The starting design is a nanobody (VHH) that sits against a patch of helices and loops on its target, a bacterial intracellular protease/amidase.

Target sequence: MAKNVLVPIADGSEDIETASIVDVLSRAGATVTVASVCALQITASNGLKLIADQLISECVNNSYDLIVLPGGMPGAEHLRDSKELVKMLKRQQEEGKLYAAICASPFVVLHHHGLLADRKATAYPGFAEQLENSDSIDSRVVVDKNCITSRGPGTAVEFALKLVEELYGEQKAKEIAEAMLVI

Starting design: AVQLQASGGGFVQPGGSLRLSCAASGFKVRGFPTGWFRQAPGKEREFVSAISAKDGTTYYADSVKGRFTISRDNSKNTVYLQMNSLRAEDTATYYCAASLGDYLESVDDASYWGQGTQVTVSS

This is the structural model for those sequences.
């Protein structure tokens, strides 16, 4: 059965991270919903115009196997401030389902809302040093229970492949990594 | 959650002094620029002072240079504004703010705001 993935976006979300997450998870056969906390069309942090599938308000009662946050500024701040997304993230953690963030979003969104209180995590430099549990801040991808974090656009493909591994297992992630010429 | 708690406002006569405090939680003040803005009735919120994250460089609006001093105590995770030689035009609500970027020079730079503390300078 296909896994359902939510990728929230906003004006100022990171171009490479968003594209990598959507592309890699789609290759794995996931049903990926891109949902905007702003308007349906957003401008990413480095200029890409993106059209979301839905508004976040249309997703709030849905269940997802993974909710994964791209970074980017001011994208991460817009995600932080979405009451609907925050409700969904807290429910995701409470139900033991996967939630993930990269770049600015581990600090700006997850830490801010208490979703890293008992989790090892990483983030983009500067933000990573602000995390309470800093044991793993130099790691490119950190998995701690049902929370996955990573550092930035240069780790986005590795991050997305780790998400595939957590959803579909190591063999599926390896197949996709080979097909994408990562290995 | 990230919170900024401003305190220390009050009533003071012209020429007097006050010290404002901004206690931060959820982030370390040594990590991001933190500072003060103020808003008088009927006016736009304006920059007062900031202290940089990296090297502790201080910045001041021209209207307060020489009278106000910003400082930071990393061990208490608190930023202070010492306000001396207060004038009637310093009457305002004072807001603590922090930037997630490299600079805190305008309202648009701020990513976090504290609640205001009132400063009233009057005979």
């Amino acid at each position: 059965m296909a896994k359902n993935v939510l990728v929230p976006i906003a004006d100022g979300s990171e171009d490479i991270e968003t594209a990598s997450i959507v592309d890699v998870l789609s290759r794995a056969g996931a049903t990926v919903t891109v949902a905007s906390v702003c308007a349906l069309q957003i401008t990413a942090s480095n200029g890409l115009k993106l059209i979301a599938d839905q508004l976040i308000s249309e997703c709030v009662n849905n269940s997802y196997d993974l909710i994964v946050l791209p970074g980017g500024m001011p994208g991460a701040e817009h995600l932080r401030d979405s009451k609907e997304l925050v409700k969904m993230l807290k429910r995701q953690q409470e139900e033991g389902k996967l939630y993930a963030a990269i770049c600015a979003s581990p600090f700006v969104v997850l830490h801010h809302h208490g979703l890293l209180a008992d989790r090892k995590a990483t983030a983009y430099p500067g933000f990573a040093e602000q995390l309470e549990n800093s044991d793993s801040i130099d790691s490119r991808v950190v998995v701690d229970k049902n929370c996955i974090t990573s550092r930035g656009p240069g780790t986005a493909v590795e991050f997305a492949l780790k998400l595939v591994e957590e959803l579909y297992g190591e063999q599926k992630a390896k197949e996709i990594a080979e097909a994408m010429l990562v290995i | 959650a990230v919170q900024l708690q401003a305190s220390g406002g009050g009533f003071v006569q012209p020429g007097g002094s006050l010290r404002l405090s901004c206690a931060a939680s959820g982030f370390k003040v040594r990590g991001f620029p933190t500072g003060w803005f103020r808003q008088a009735p009927g006016k736009e919120r304006e920059f007062v002072s900031a202290i940089s994250a990296k090297d502790g460089t201080t910045y001041y609006a021209d209207s307060v240079k020489g009278r106000f001093t910003i400082s930071r105590d990393n061990s208490k995770n608190t930023v202070y504004l010492q306000m001396n030689s207060l004038r009637a035009e310093d009457t305002a609500t004072y807001y603590c703010a922090a930037s997630l970027g490299d600079y805190l020079e305008s309202v648009d730079d701020a990513s976090y705001w504290g609640q205001g503390t009132q400063v009233t300078v009057s005979s």

Residues are numbered sequentially along each chain, not by an antibody scheme. All structures here are modeled, so read every effect on binding as computed rather than measured.

The binder's Ala1 and Val2 hydrogen-bond through their backbones to target His112. In CDR1, the backbones of Gly26 and Lys28 bond to target His111 and Gln130, respectively. Binder Phe27 rests on target Phe107, and binder Phe32 lies against target Phe107, Phe127 and Gln130. In CDR3, Leu100 meets target Met73 and Phe127, while Ser111 hydrogen-bonds to target Glu77 and Arg80. Each design is compared with the working design, the best so far, beginning with this one.

## Design 1: position 100

What does phenylalanine in place of Leu100 do?

Prediction: Computed binding goes down sharply. Leucine nestles against target Met73 and Phe127, whereas the variant cannot be placed reliably. A rigid ring may fit this hydrophobic spot poorly.

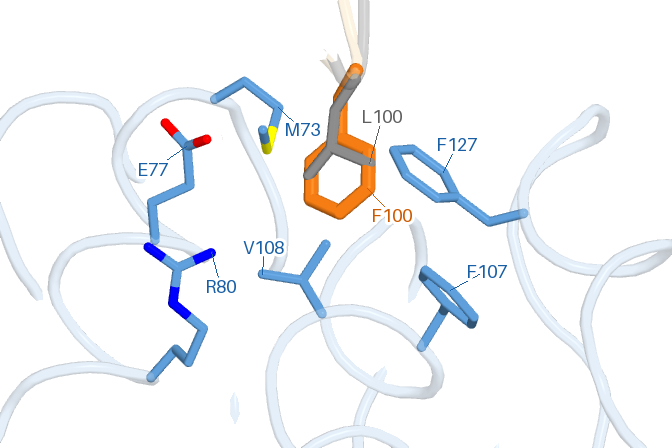
Phenylalanine (orange) in place of Leu100 (gray), with target residues in blue, including Met73 and Phe127. The close-ups each come from a single predicted structure, whose polar contacts are dashed; the text follows the consensus of the predictions, so the two can differ.

## Design 2: position 28

How does serine in place of Lys28 fare?

Prediction: This is expected to be a much weaker binder, and its placement is uncertain. Lysine bonds to target Gln130 through its backbone, which serine also has, so that contact does not explain the loss.

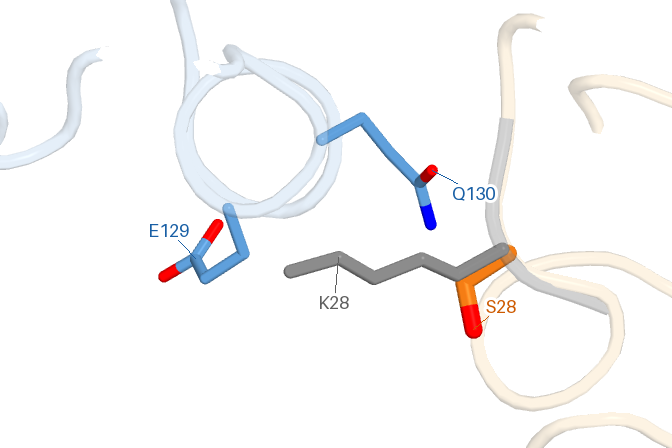
Serine in place of Lys28, overlaid on the earlier pose beside target Glu129 and Gln130.

## Design 3: positions 31 and 112

What follows from asparagine in place of Gly31, together with serine in place of Tyr112?

Prediction: The predicted effect is strongly negative. Gly31 in CDR1 grazes target Gln130, and Tyr112 in CDR3 brushes target Arg80, Phe107 and His112. The variant has no dependable pose, and neither substitution can be blamed alone.

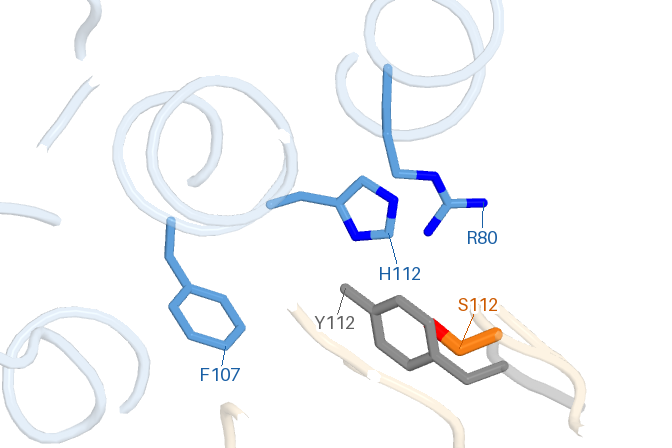
Serine in place of Tyr112, near target Arg80, Phe107 and His112.

## Design 4: position 100

What happens with tryptophan in place of Leu100?

Prediction: Predicted affinity is far lower. No clear binding arrangement emerges, and the double ring is probably too bulky for leucine's place beside target Met73 and Phe127.

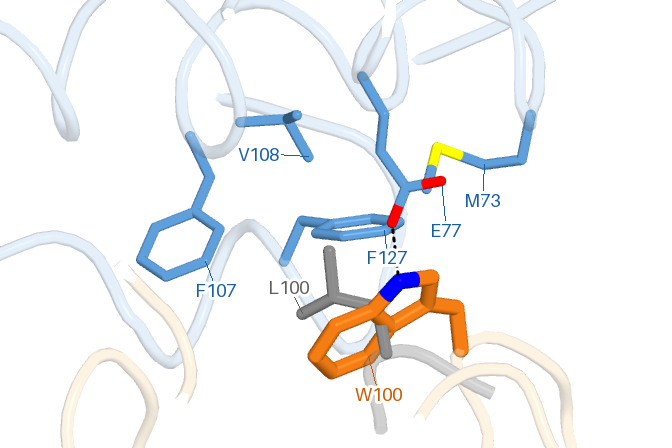
Tryptophan in place of Leu100, with target Met73, Phe107 and Phe127.

## Design 5: position 100

How does valine in place of Leu100 compare?

Prediction: Computed binding goes down, though less than with the aromatic residues. The pose is uncertain, but valine may be too short to reach target Met73 and Phe127 as leucine does.

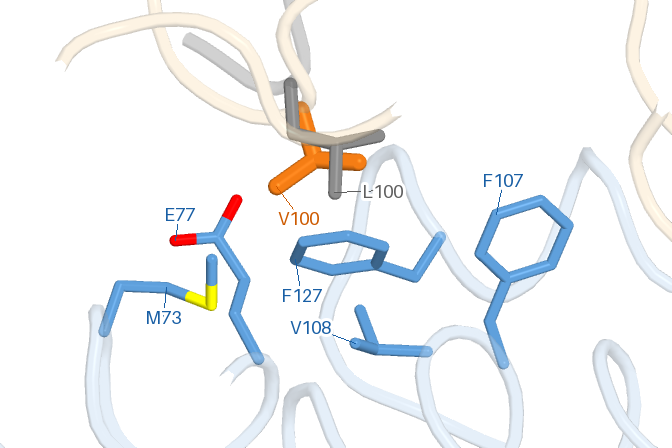
Valine in place of Leu100, with target Met73, Val108 and Phe127.

## Design 6: position 31

What is the effect of aspartate in place of Gly31?

Prediction: A much weaker binder is expected, with no settled position on the target. Glycine only skims target Gln130, and a negative charge here might be repelled by nearby target Glu129.

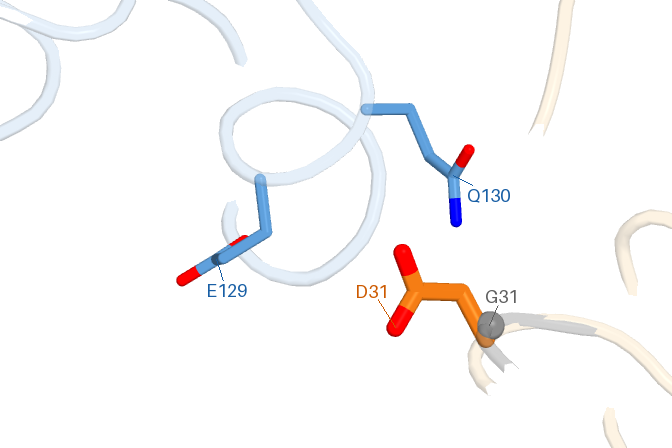
Aspartate in place of Gly31, overlaid on the earlier pose near target Glu129 and Gln130.

## Design 7: position 111

What does aspartate in place of Ser111 do?

Prediction: Predicted affinity is much lower. Serine bonds to target Glu77 and, through its backbone, to target Arg80. The new contacts are uncertain, but aspartate would trade a hydrogen-bond donor for a charge likely to repel Glu77.

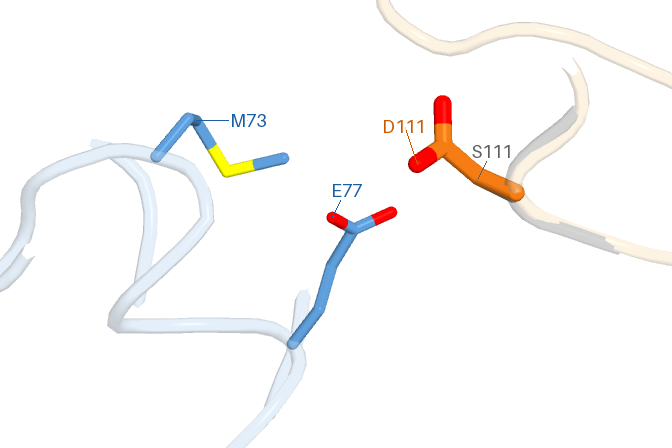
Aspartate in place of Ser111, overlaid on the earlier pose near target Met73 and Glu77.

## Design 8: position 111

And proline in place of Ser111?

Prediction: Computed binding goes down steeply, and no trustworthy pose is found. Proline lacks a hydroxyl for target Glu77, and its ring may distort the backbone that bonds to target Arg80.

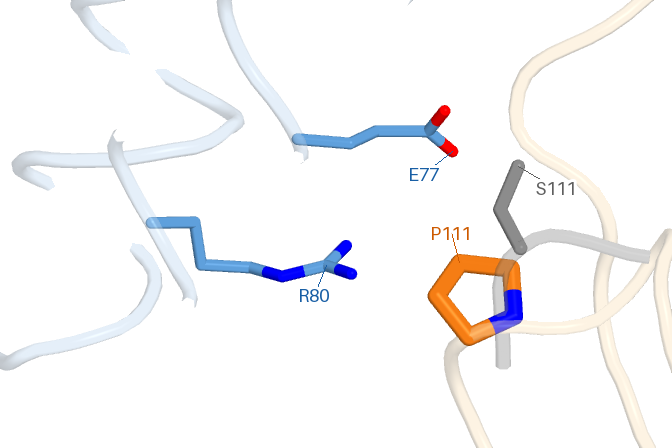
Proline in place of Ser111, beside target Glu77 and Arg80.

## Design 9: position 101

How does tyrosine in place of Gly101 fare?

Prediction: Predicted affinity is higher. Glycine at this CDR3 position makes no lasting contact, while tyrosine lies against target Met73 and hydrogen-bonds to target Glu77. A ring tipped with a hydroxyl seems well matched to these nonpolar and acidic neighbors. This becomes the working design.

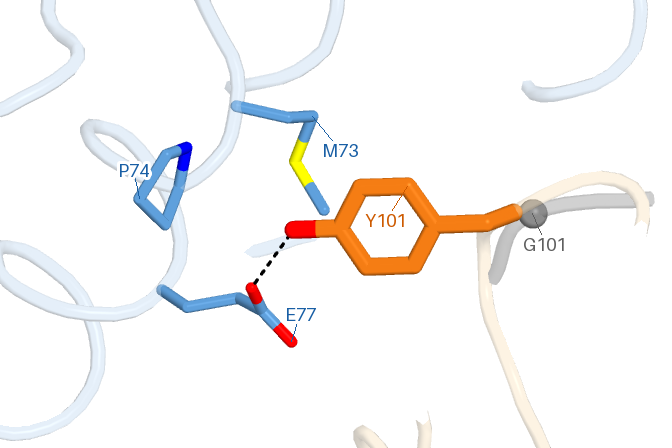
Tyrosine in place of Gly101, with target Met73, Pro74 and Glu77.

## Design 10: position 27

What happens with aspartate in place of Phe27?

Prediction: The predicted effect is large and negative. In the working design, Phe27 only lightly touches target Phe107 and Gln130, and the variant has no reliable placement. Such slight contacts hardly explain the loss; the ring may help support CDR1.

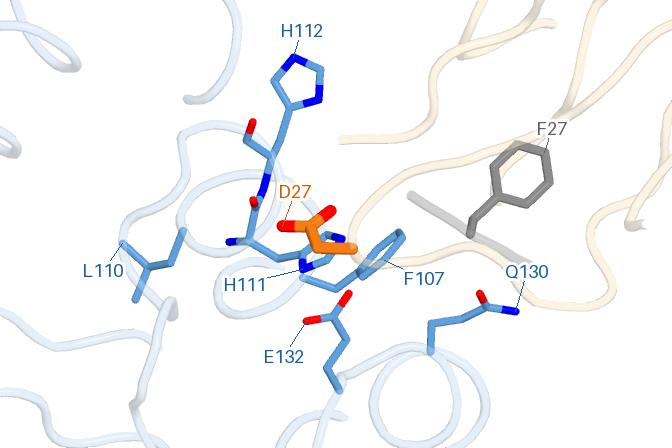
Aspartate in place of Phe27, overlaid on the earlier pose near target Phe107, His111, Gln130 and Glu132.

## Design 11: position 27

What about threonine in place of Phe27?

Prediction: This too is expected to be a far weaker binder. Threonine gains a hydrogen bond to target Gln130, which phenylalanine merely brushes, but that bond apparently cannot make up for a large hydrophobic side chain.

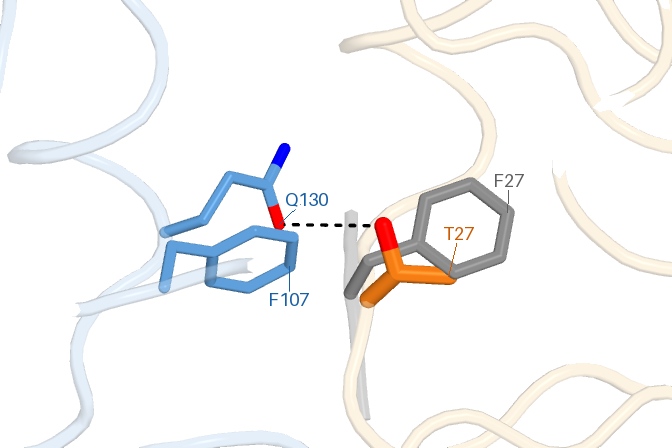
Threonine in place of Phe27, with target Phe107 and Gln130.

## Design 12: position 101

How does valine in place of Tyr101 compare?

Prediction: Computed binding goes down. Shorter and without a hydroxyl, valine keeps neither the contact with target Met73 nor the bond to target Glu77. The backbone bond between binder Ala1 and target His112 also disappears. Tyr101 stays.

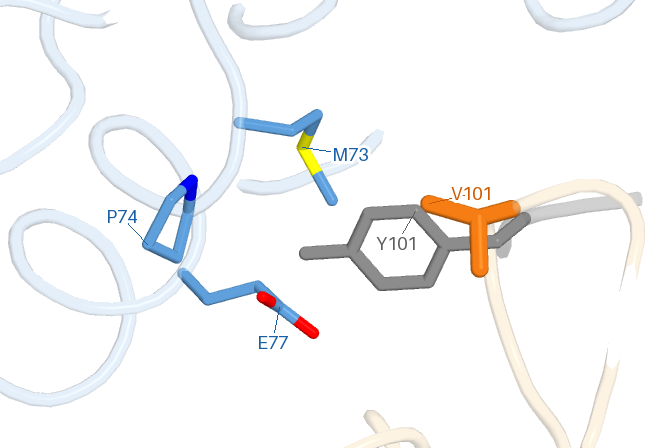
Valine in place of Tyr101, near target Met73, Pro74 and Glu77.

## Design 13: positions 26 and 53

What follows from leucine in place of Gly26, together with glycine in place of Ala53?

Prediction: The predicted effect is positive. Leucine keeps the backbone bond to target His111 and also leans against that residue. Elsewhere, binder Ala1 and Val2 gain close contact with target His112, as does binder Phe32 with target Gly126. Position 53, in CDR2, has no consistent contact before or after. Leucine looks the likelier contributor, but the two are not tested separately. Both enter the working design.

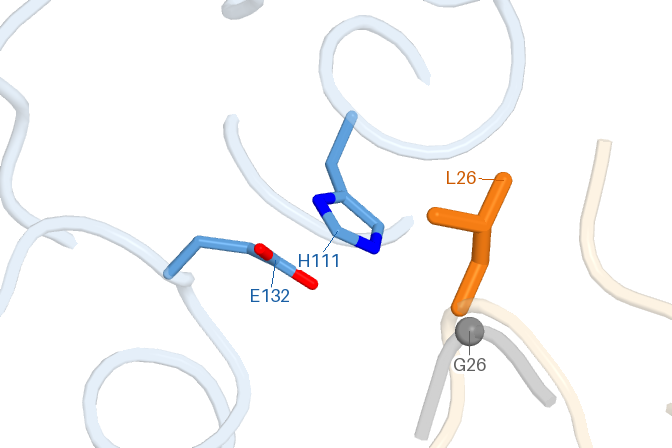
Leucine in place of Gly26, beside target His111 and Glu132.

## Design 14: position 103

What does threonine in place of Tyr103 do?

Prediction: Predicted affinity is about the same. Neither residue at this CDR3 position engages the target steadily, which probably explains the tolerance. The working design keeps Tyr103.

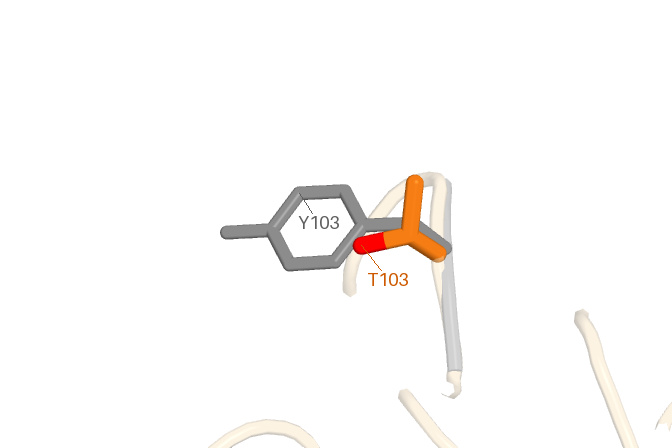
Threonine in place of Tyr103, with no target residue near enough to show.

## Design 15: position 28

What is the effect of asparagine in place of Lys28?

Prediction: A weaker binder is expected. In the working design, lysine now also bonds to the backbone of target Glu129 and lies along target Gln130. Asparagine retains only the bond from its own backbone to Gln130, suggesting that lysine's reach matters.

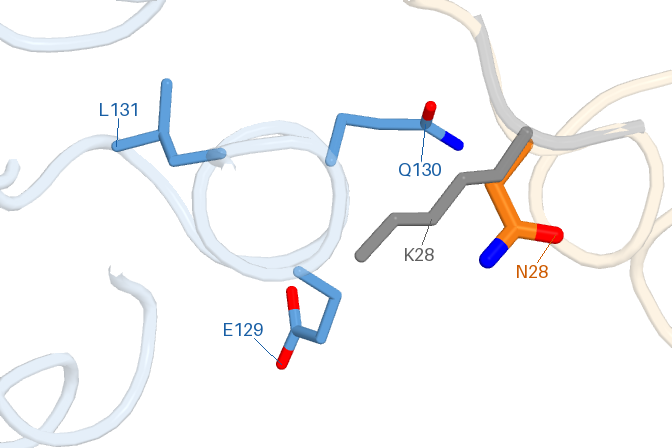
Asparagine in place of Lys28, with target Glu129, Gln130 and Leu131.

## Design 16: position 31

How does tyrosine in place of Gly31 fare?

Prediction: Computed binding is essentially unchanged. Where glycine grazes target Gln130, tyrosine rests against target Glu129. There seems to be room for a large neutral side chain, but little reward for it. Gly31 stays.

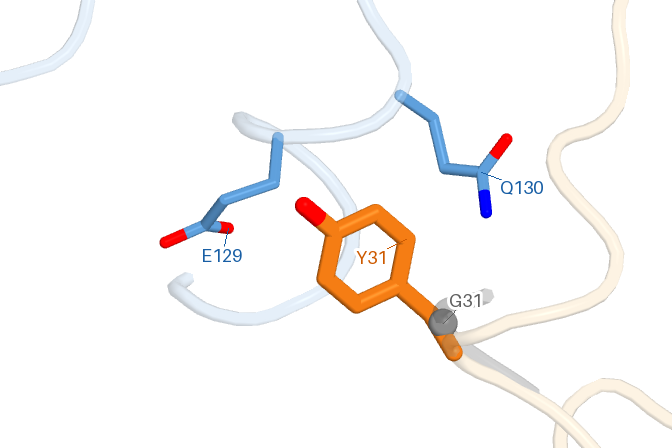
Tyrosine in place of Gly31, beside target Glu129 and Gln130.

## Design 17: position 26

What happens with arginine in place of Leu26?

Prediction: Computed binding goes up. Arginine preserves leucine's backbone bond and close contact with target His111. It adds hydrogen bonds to that histidine's backbone and side chain, plus a salt bridge to target Glu132. These gains appear to outweigh the loss of binder Val2's packing against target His112, and Arg26 is kept.

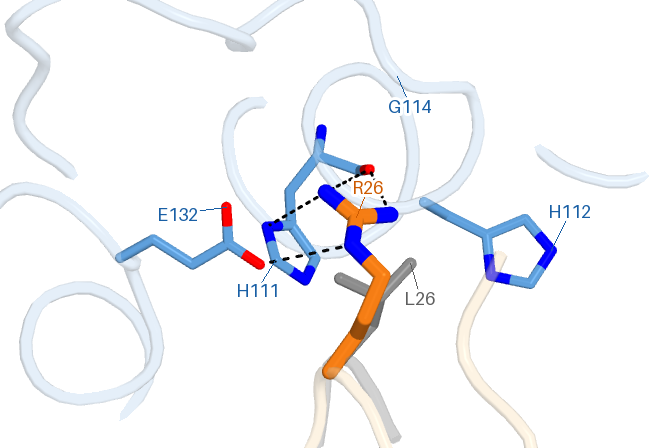
Arginine in place of Leu26, with target His111, Gly114 and Glu132.

## What the predictions favor

Design 17 is the best overall, with arginine in place of Gly26, glycine in place of Ala53 and tyrosine in place of Gly101. It is expected to be a much stronger binder than the starting design, and its interface is modeled with confidence.

Final design: AVQLQASGGGFVQPGGSLRLSCAASRFKVRGFPTGWFRQAPGKEREFVSAISGKDGTTYYADSVKGRFTISRDNSKNTVYLQMNSLRAEDTATYYCAASLYDYLESVDDASYWGQGTQVTVSS

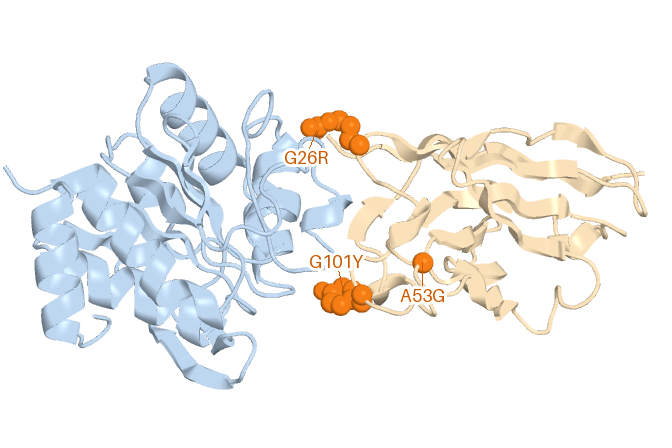
The whole final complex, with the target pale blue, the binder pale orange and side chains that differ from the start as orange spheres.

In CDR3, the predictions favor a medium-sized aliphatic residue, Leu100, against target Met73 and Phe127; aromatic rings and the shorter valine both fall short. Target Glu77 is best met by neutral hydrogen-bond donors, Tyr101 and Ser111, with the tyrosine ring also covering Met73.

In CDR1, they favor long, positively charged side chains: Arg26 for target His111 and Glu132, and Lys28 for target Glu129 and Gln130. They also favor keeping Phe27 despite its light contacts. Binder Ala1, Val2 and Tyr112 meet target His112, and binder Phe32 meets target Gly126, Phe127 and Gln130, although none of these positions is varied alone.

The predictions argue against aspartate near the target's glutamates, as at binder positions 31 and 111, against proline at 111, and against short polar residues at 27 or 28.